The target was ixochymostatin, from Ixodes ticks: MKTYVLQALLLTLAVAVVRAANTGIEWPPKPQKCAEGETWKECVGSSCAELTCEHPEPSLGCTYDCNYGCYCAPDFFRNANKECVKKDKCP

The starting binder was a nanobody, numbered here sequentially along its chain: QVQLQESGGGLVQAGESLRLSCAASGGTFRLNSMGWFRQAPGKEREFVASIRLGDGDTYAMDFVKGRFTISRDNSKNTLYLQMNSLKPEDTAVYYCAAFPYRTYRPKPSSAAYWGQGTQVTVSS

Here is the predicted structure of the unmutated complex.
Amino acid sequence: MKTYVLQALLLTLAVAVVRAANTGIEWPPKPQKCAEGETWKECVGSSCAELTCEHPEPSLGCTYDCNYGCYCAPDFFRNANKECVKKDKCP
Amino acid sequence: QVQLQESGGGLVQAGESLRLSCAASGGTFRLNSMGWFRQAPGKEREFVASIRLGDGDTYAMDFVKGRFTISRDNSKNTLYLQMNSLKPEDTAVYYCAAFPYRTYRPKPSSAAYWGQGTQVTVSS
């Protein structure tokens, strides 16, 4: 009785570990090729991730959130059409 | 595993409307963006519209701007595409896709998951 319960617990734990390993989405996301004017950034705070034509000045500090994705590269600014452009192309 | 299932496609006349749905099931907690793509016969799959899941910010391509609206119901884990003023040129298979990173303009190659597609046919 006790031996069978221990074997069942070990088998159940092994199945749980396998299920956890097969959660589907790979993390962290693999680097992607971004559009022109964008660059791949990893674990960047939202407030520091990129500049926009509306808010072209850098933030004084970064939020503590962790974002992965394609963001405007240095000296590029996100416009209203969600394109990354040089400052002289901002309205 | 995350599964995406589109529905709501069909045959309609030009000028009519359709609403596509994409139901997401499974562990979706690491998805950061979702979007709609479409593929007409003999053409490459093209991006239509996207939504960022954290803040709900949306983007749509100019060829559908003002006619198509992407939205999401967080409580039902469902993505929508409201398609108004449909044209014969909108005839395509529409695909829902999900992405593990933040982007406005996702590429098809970077999708973590795809739906099976739903046919939209617009007759003149």

The site on the target combined strands (Trp40, Asn67 to Tyr71, Arg78, Lys82) with loops (Thr23 to Ile25, Trp27, Pro29, Gln32 to Ala35, Asn81). The nanobody's CDR1 lay against the target's Ile25 and Trp27, CDR2 met Lys82, and CDR3 covered much of the rest. All structures and binding effects here were computed and would need confirming by experiment. Each variant was built on the best design so far, called the template, and every mutation was in the nanobody.

## Variant 1: G27E, D57E, Y104E

Taken together, G27E, D57E and Y104E were predicted to bind less tightly than the template. Gly27 in CDR1 had made no lasting contact, Asp57 in CDR2 had formed a salt bridge with the target's Lys82, and Tyr104 in CDR3 had packed against its Arg78 and Lys82. The variant had no reliable pose. Glutamates might seem suited to those basic residues, but perhaps charge could not replace the ring's packing.

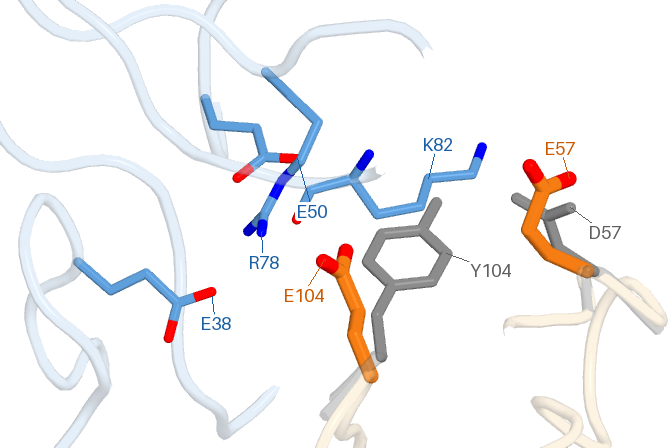
Y104E and D57E laid onto the template's pose near the target's Arg78 and Lys82, with old side chains gray, new ones orange and target residues blue. Each close-up shows one of several predicted models, with close polar atoms joined by dashes; the text counts only contacts that most of the models share.

## Variant 2: D57W, P100R, Y101I

Modelling D57W, P100R and Y101I suggested poorer binding. In CDR3, Pro100 had rested on the target's Ile25 and Pro29, and Tyr101 on its Pro29, Gln32, Trp40 and Gly69. No convincing complex emerged. Losing the Asp57 charge, putting arginine against a nonpolar patch and removing the aromatic ring were all plausible causes.

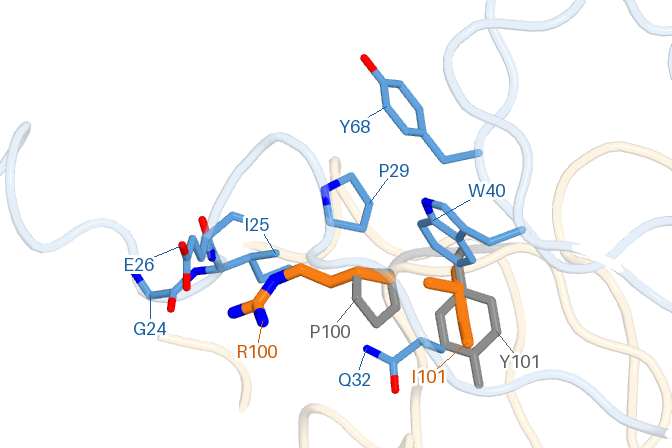
Y101I and P100R on the template's pose, with the target's Ile25, Pro29, Gln32 and Trp40.

## Variant 3: R102G, R105G, Y113F

In the model, the CDR3 variant R102G, R105G, Y113F seemed to bind less strongly than the template. Arg102 had packed on the target's Asn67 and made backbone hydrogen bonds with its Tyr68 and Cys70. Arg105 had paired with the target's Glu83, and Tyr113 had lain on its Ile25. The pose became uncertain. Glycine can still make backbone bonds, but two glycines may have loosened the loop while removing side-chain contacts.

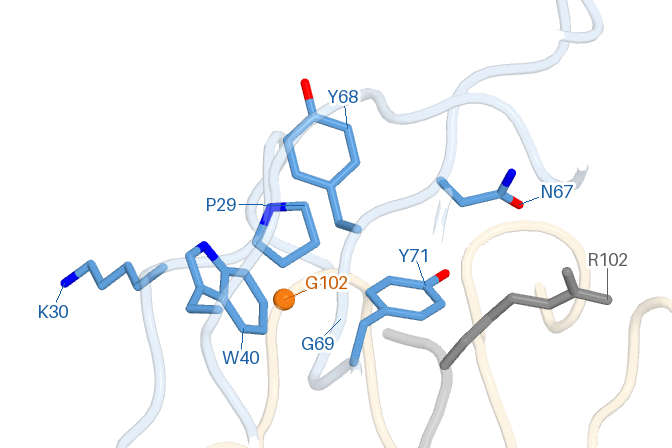
R102G on the template's pose, beside the target's Asn67, Tyr68 and Tyr71.

## Variant 4: Y113F

Y113F by itself left predicted binding about unchanged and was not kept. Phenylalanine still packed on the target's Ile25 and also reached its Thr23 and Gly24. The hydroxyl thus looked dispensable here, which pointed to the glycines as the trouble in variant 3.

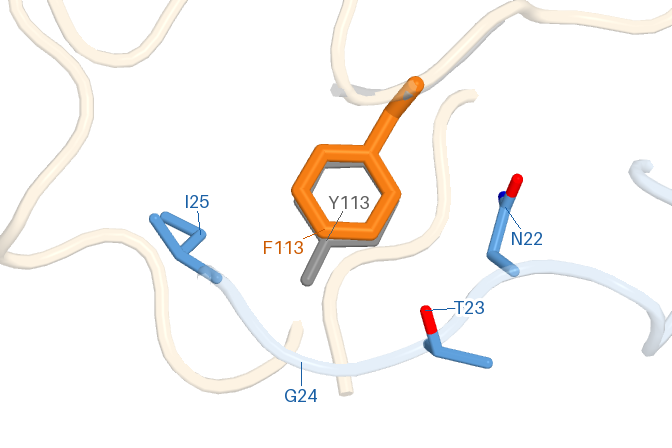
Y113F by the target's Thr23, Gly24 and Ile25, with the old binder laid onto the new pose.

## Variant 5: Y104F, K107R

The Y104F, K107R variant, set against the template, was a stronger predicted binder and became the new template. Within CDR3, Phe104 packed on the target's Arg78 and Lys82 as tyrosine had, and Arg107, like the lysine, only grazed its Lys33. A ring can lie along the aliphatic stems of basic side chains without needing a hydroxyl, but these unchanged contacts did not explain the gain.

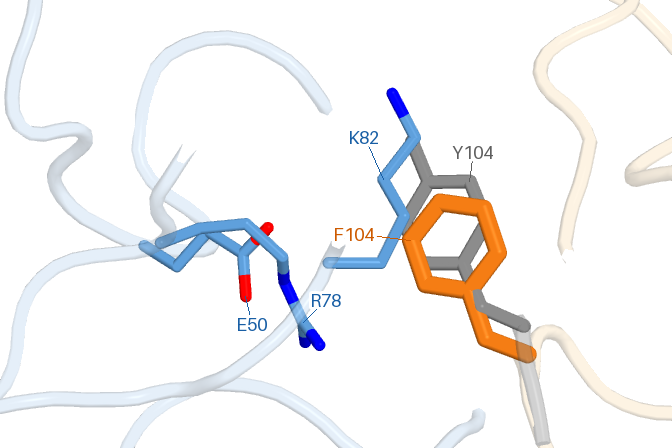
Y104F with the target's Glu50, Arg78 and Lys82.

## Variant 6: F99G, R102L, S110Q

According to the prediction, F99G, R102L and S110Q, all in CDR3, made binding far worse. Phe99 had no persistent target contact, and Ser110 had packed on the target's Gln32. In this template Arg102 had supplemented its backbone bonds by hydrogen bonding to the target's Asn67 and packing on Asn67 and Tyr71. The variant could not be placed reliably. Leucine lacks that side-chain hydrogen bond, though either other mutation could have been responsible.

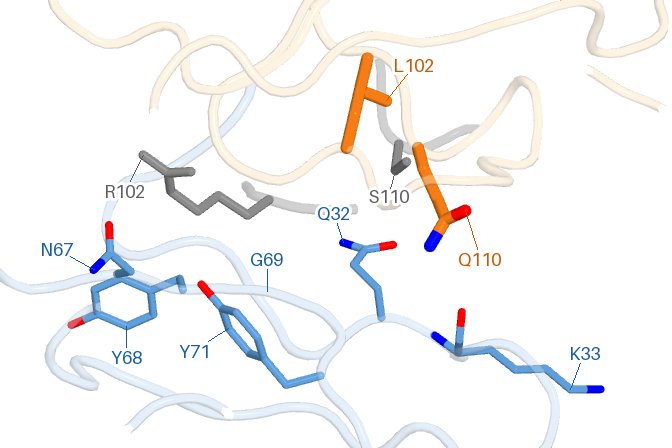
R102L and S110Q on the template's pose, near the target's Gln32, Asn67 and Tyr71.

## Variant 7: T103G, S110Q

As a pair, T103G and S110Q were expected to bind far less tightly than the template. Thr103 in CDR3 had only brushed the target's Cys70, yet again no dependable pose was found. Glycine may have relaxed the backbone next to Arg102, or glutamine, shared with variant 6, may have been too long to sit against the target's Gln32.

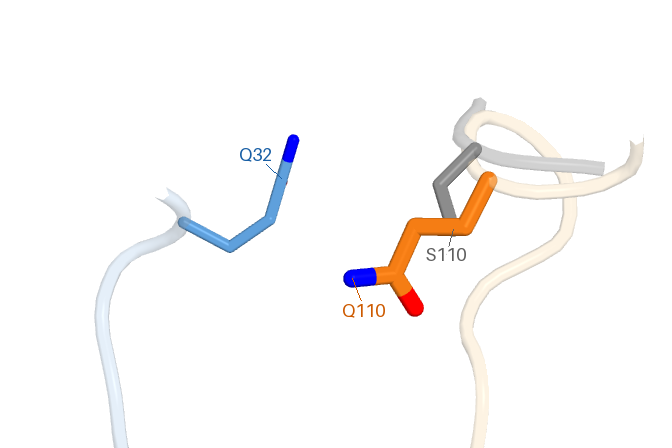
S110Q beside the target's Gln32.

## Variant 8: A112S

Modelling A112S suggested essentially unchanged binding, so the template stayed. Both small side chains at this CDR3 position packed on the target's Ile25, and the added hydroxyl found no hydrogen-bond partner on the target.

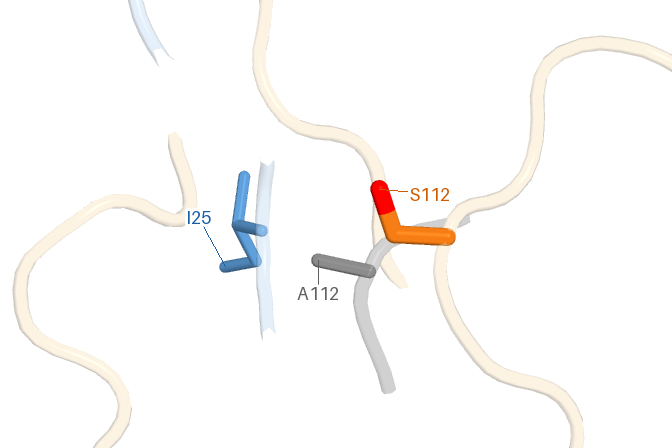
A112S beside the target's Ile25.

## Variant 9: Y101K

The Y101K variant seemed, by computation, to bind far less strongly than the template. The tyrosine had fitted among the target's Pro29, Gln32, Trp40 and Gly69, and with lysine there was no credible pose. This single mutation suggested that the largely nonpolar patch needed a broad, flat side chain and poorly accommodated a flexible, charged one.

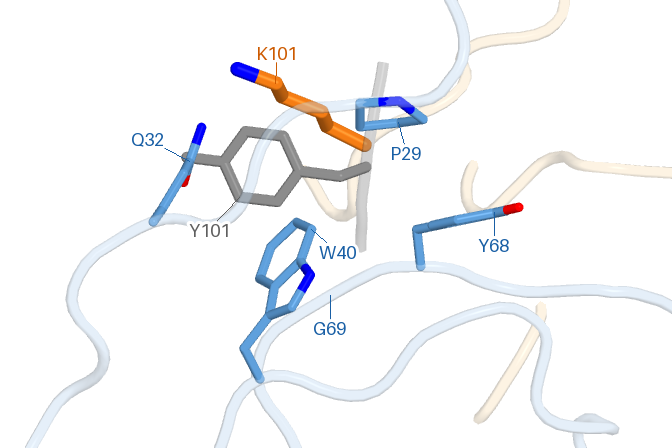
Y101K among the target's Pro29, Gln32, Trp40 and Gly69.

## Variant 10: S33V

S33V strengthened predicted binding and was carried forward. Neither serine nor valine at this CDR1 position made steady contact with the target. The β-branched valine may have supported the nanobody's own loops, but the interface offered no explanation.

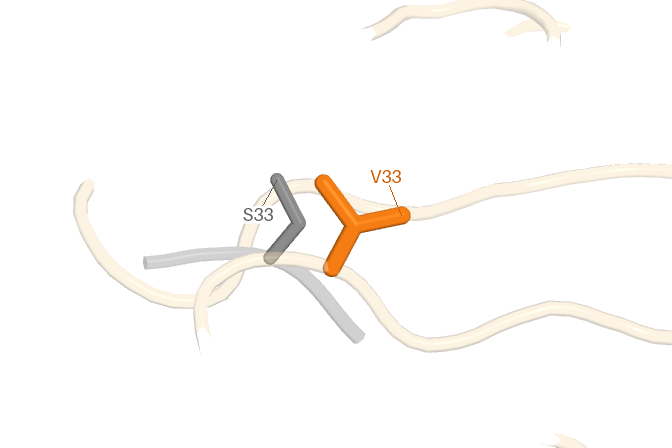
S33V, with no target residue close enough to be drawn.

## Variant 11: D57A, R107Y, S110T

The D57A, R107Y, S110T variant was a far weaker binder than the template in the model. Asp57 had held the salt bridge to the target's Lys82, Arg107 had by now settled against its Lys33, and Ser110 had lain on its Gln32. No trustworthy pose remained. Alanine removed the charge pairing and threonine added bulk at a close contact, but the three effects could not be separated.

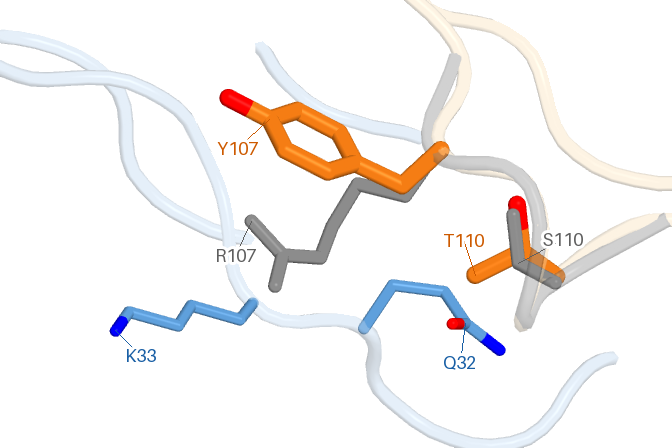
R107Y and S110T on the template's pose, with the target's Gln32 and Lys33.

## Variant 12: Y59R

According to the prediction, Y59R bound far worse than the template. Tyr59 in CDR2 had packed on the target's Lys82, and the arginine variant gave no clear binding pose. In this template, trading a ring for a positive charge beside that lysine may have been costly.

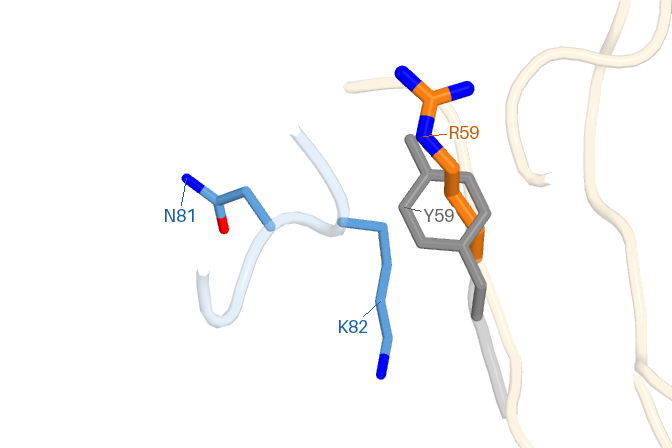
Y59R near the target's Asn81 and Lys82.

## Variant 13: F29S

Taken alone, F29S was predicted to bind about as tightly as the template and was not adopted. Phe29 in CDR1 had just skimmed the target's Ile25, and serine made no regular contact. The ring apparently contributed little.

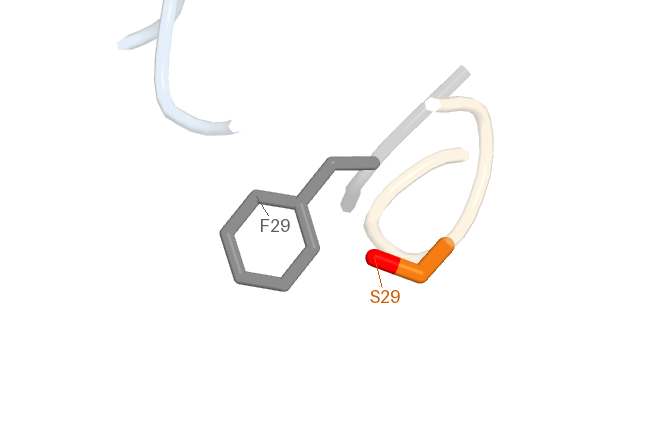
F29S, with no target residue near enough to show.

## Variant 14: Y59F, F104T, Y113P

Modelling Y59F, F104T and Y113P suggested far poorer binding. Phe59 still packed on the target's Lys82 and Pro113 on its Ile25, but Thr104 kept only Lys82 and lost Arg78. Elsewhere Ser110 left the target's Gln32, while Pro100 gained its Pro29, Tyr101 its Tyr68, and Arg102 a salt bridge to its Glu50. These new contacts did not compensate, perhaps because the smaller threonine or the backbone-restricting proline had shifted CDR3.

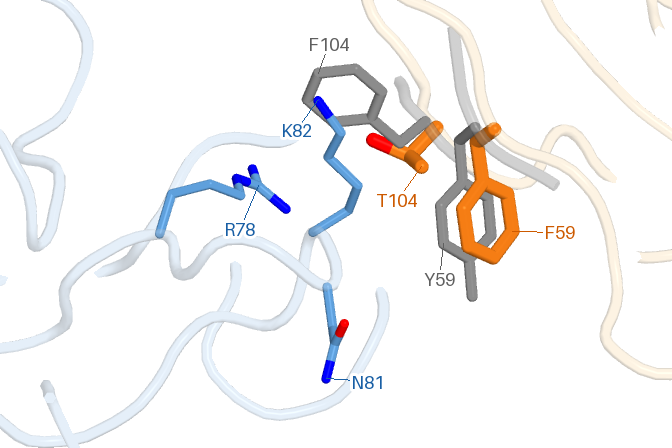
F104T and Y59F with the target's Arg78, Asn81 and Lys82.

## Variant 15: T58Y

The T58Y variant seemed in the calculation to bind more strongly than the template, and replaced it. Threonine and tyrosine alike made only glancing contact with the target's Lys82. Any benefit was probably indirect, possibly through the positioning of the CDR2 neighbours Asp57 and Tyr59.

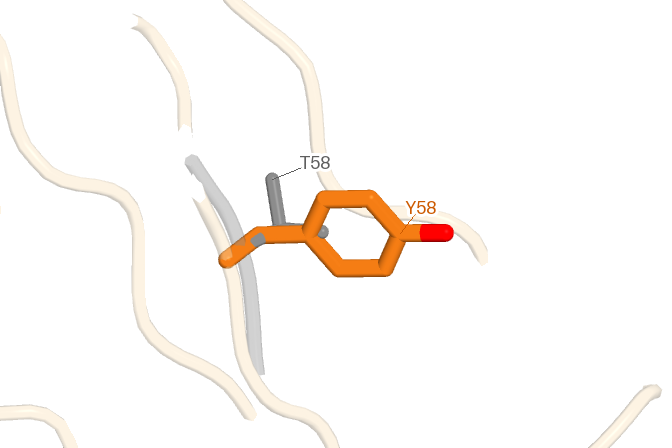
T58Y, with no target residue within drawing range.

## Variant 16: F29S, Y59R, Y113R

Together, F29S, Y59R and Y113R strengthened predicted binding, and all were carried forward. Position 29 made no steady contact before or after. Tyr59 had packed on the target's Asn81 and Lys82; Arg59 kept Lys82 and hydrogen bonded to the Asn81 backbone. Arg113 gave up tyrosine's packing on the target's Ile25 and its bond to the Thr23 backbone, only brushing Thr23 and Gly24.

Y59R alone had fared badly in variant 12, so charge repulsion could not be the whole story there. Its effect apparently depended on context, whether Tyr58 or the two accompanying mutations.

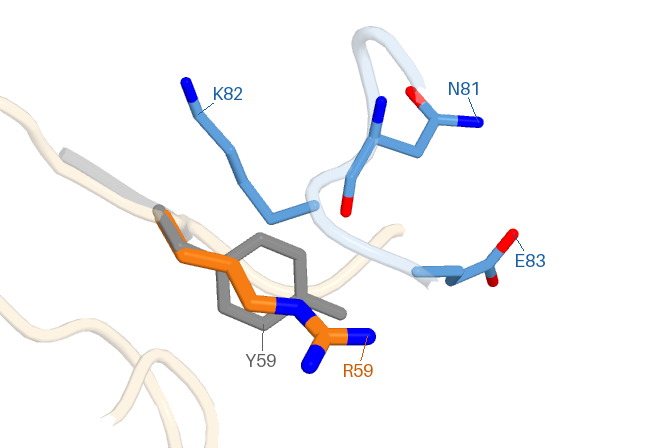
Y59R with the target's Asn81, Lys82 and Glu83.

## Variant 17: R59N, Y101F, R107Y

The R59N, Y101F, R107Y variant, set against the template, was a stronger predicted binder and took its place. Asn59 lost the bond to the target's Asn81 but still packed on its Lys82. Phe101 retained all of tyrosine's partners, suggesting that the ring was what mattered. Tyr107 exchanged a hydrogen bond to the target's Lys33 backbone for packing that extended from Lys33 to Ala35. Arg105 also reached that alanine and Ser110 gained a hydrogen bond to the target's Gln32, while Pro100 left its Pro29.

Removing positive charge beside two target lysines may have helped, though no mutation was isolated. The result also shifted suspicion in variant 11 towards D57A or S110T.

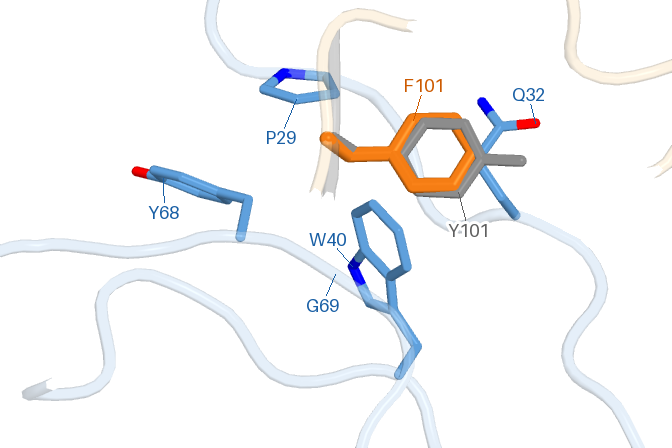
Y101F among the target's Pro29, Gln32, Trp40 and Gly69.

## Variant 18: S110P

According to the prediction, S110P bound far worse than the template. Ser110 had both packed on and hydrogen bonded to the target's Gln32, and with proline no pose was convincing. Proline has neither a hydroxyl nor a backbone NH and may also have distorted the loop. Every variant that replaced this serine had fared badly, suggesting a close fit for a small polar residue.

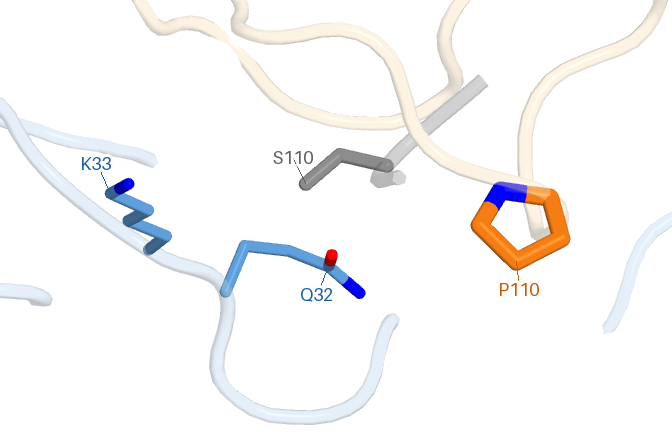
S110P on the template's pose, beside the target's Gln32 and Lys33.

## Variant 19: T103K, Y107Q, A112V

In combination, T103K, Y107Q and A112V were expected to bind far less tightly than the template. Thr103 and Ala112 had only lightly touched the target's Cys70 and Ile25, respectively, while Tyr107 had covered its Lys33 and Ala35. The complex could not be modelled with confidence. Lost ring packing, or extra bulk at either small position, could have been the cause.

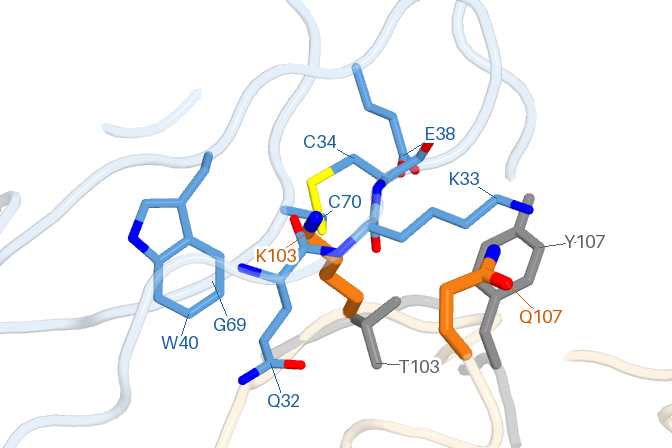
Y107Q and T103K on the template's pose, near the target's Lys33, Cys34, Trp40 and Cys70.

## What the target wanted

The best design was variant 17: QVQLQESGGGLVQAGESLRLSCAASGGTSRLNVMGWFRQAPGKEREFVASIRLGDGDYNAMDFVKGRFTISRDNSKNTLYLQMNSLKPEDTAVYYCAAFPFRTFRPYPSSAARWGQGTQVTVSS

It differed from the start by F29S, S33V, T58Y, Y59N, Y101F, Y104F, K107Y and Y113R, and was predicted to bind far better, with a confidently modelled interface.

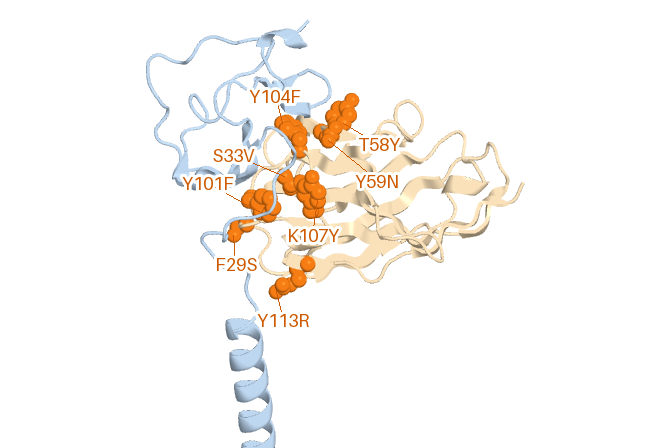
The whole final complex, with the target pale blue, the binder pale orange and side chains that differ from the start as orange spheres.

The predictions favored an interface carried by CDR3. They called for an aromatic ring at 101 against the target's Pro29, Gln32, Trp40 and Gly69, and a small polar serine at 110 against its Gln32. Less directly, they supported a ring at 104 across the target's Arg78 and Lys82, and arginine at 102, whose backbone paired with its Tyr68 and Cys70. Tyr107 suited the target's Lys33 and Ala35, while Asp57 supplied a salt bridge to its Lys82, although neither was tested alone.

Around this core, the nanobody's Val2, Leu31 and Pro100 packed on the target's Ile25, Arg30 on its Trp27, and Lys65 hydrogen bonded to its Asn81. Val33 and Tyr58 were favored despite little or no contact. Position 29 was tolerant, while 59 and 113 accepted varied side chains depending on context.

The predictions argued most clearly against lysine at 101 and proline at 110. From combined mutations, they also cautioned against glycines within CDR3, larger residues at 110, and giving up Asp57, Arg102 or the ring at 104.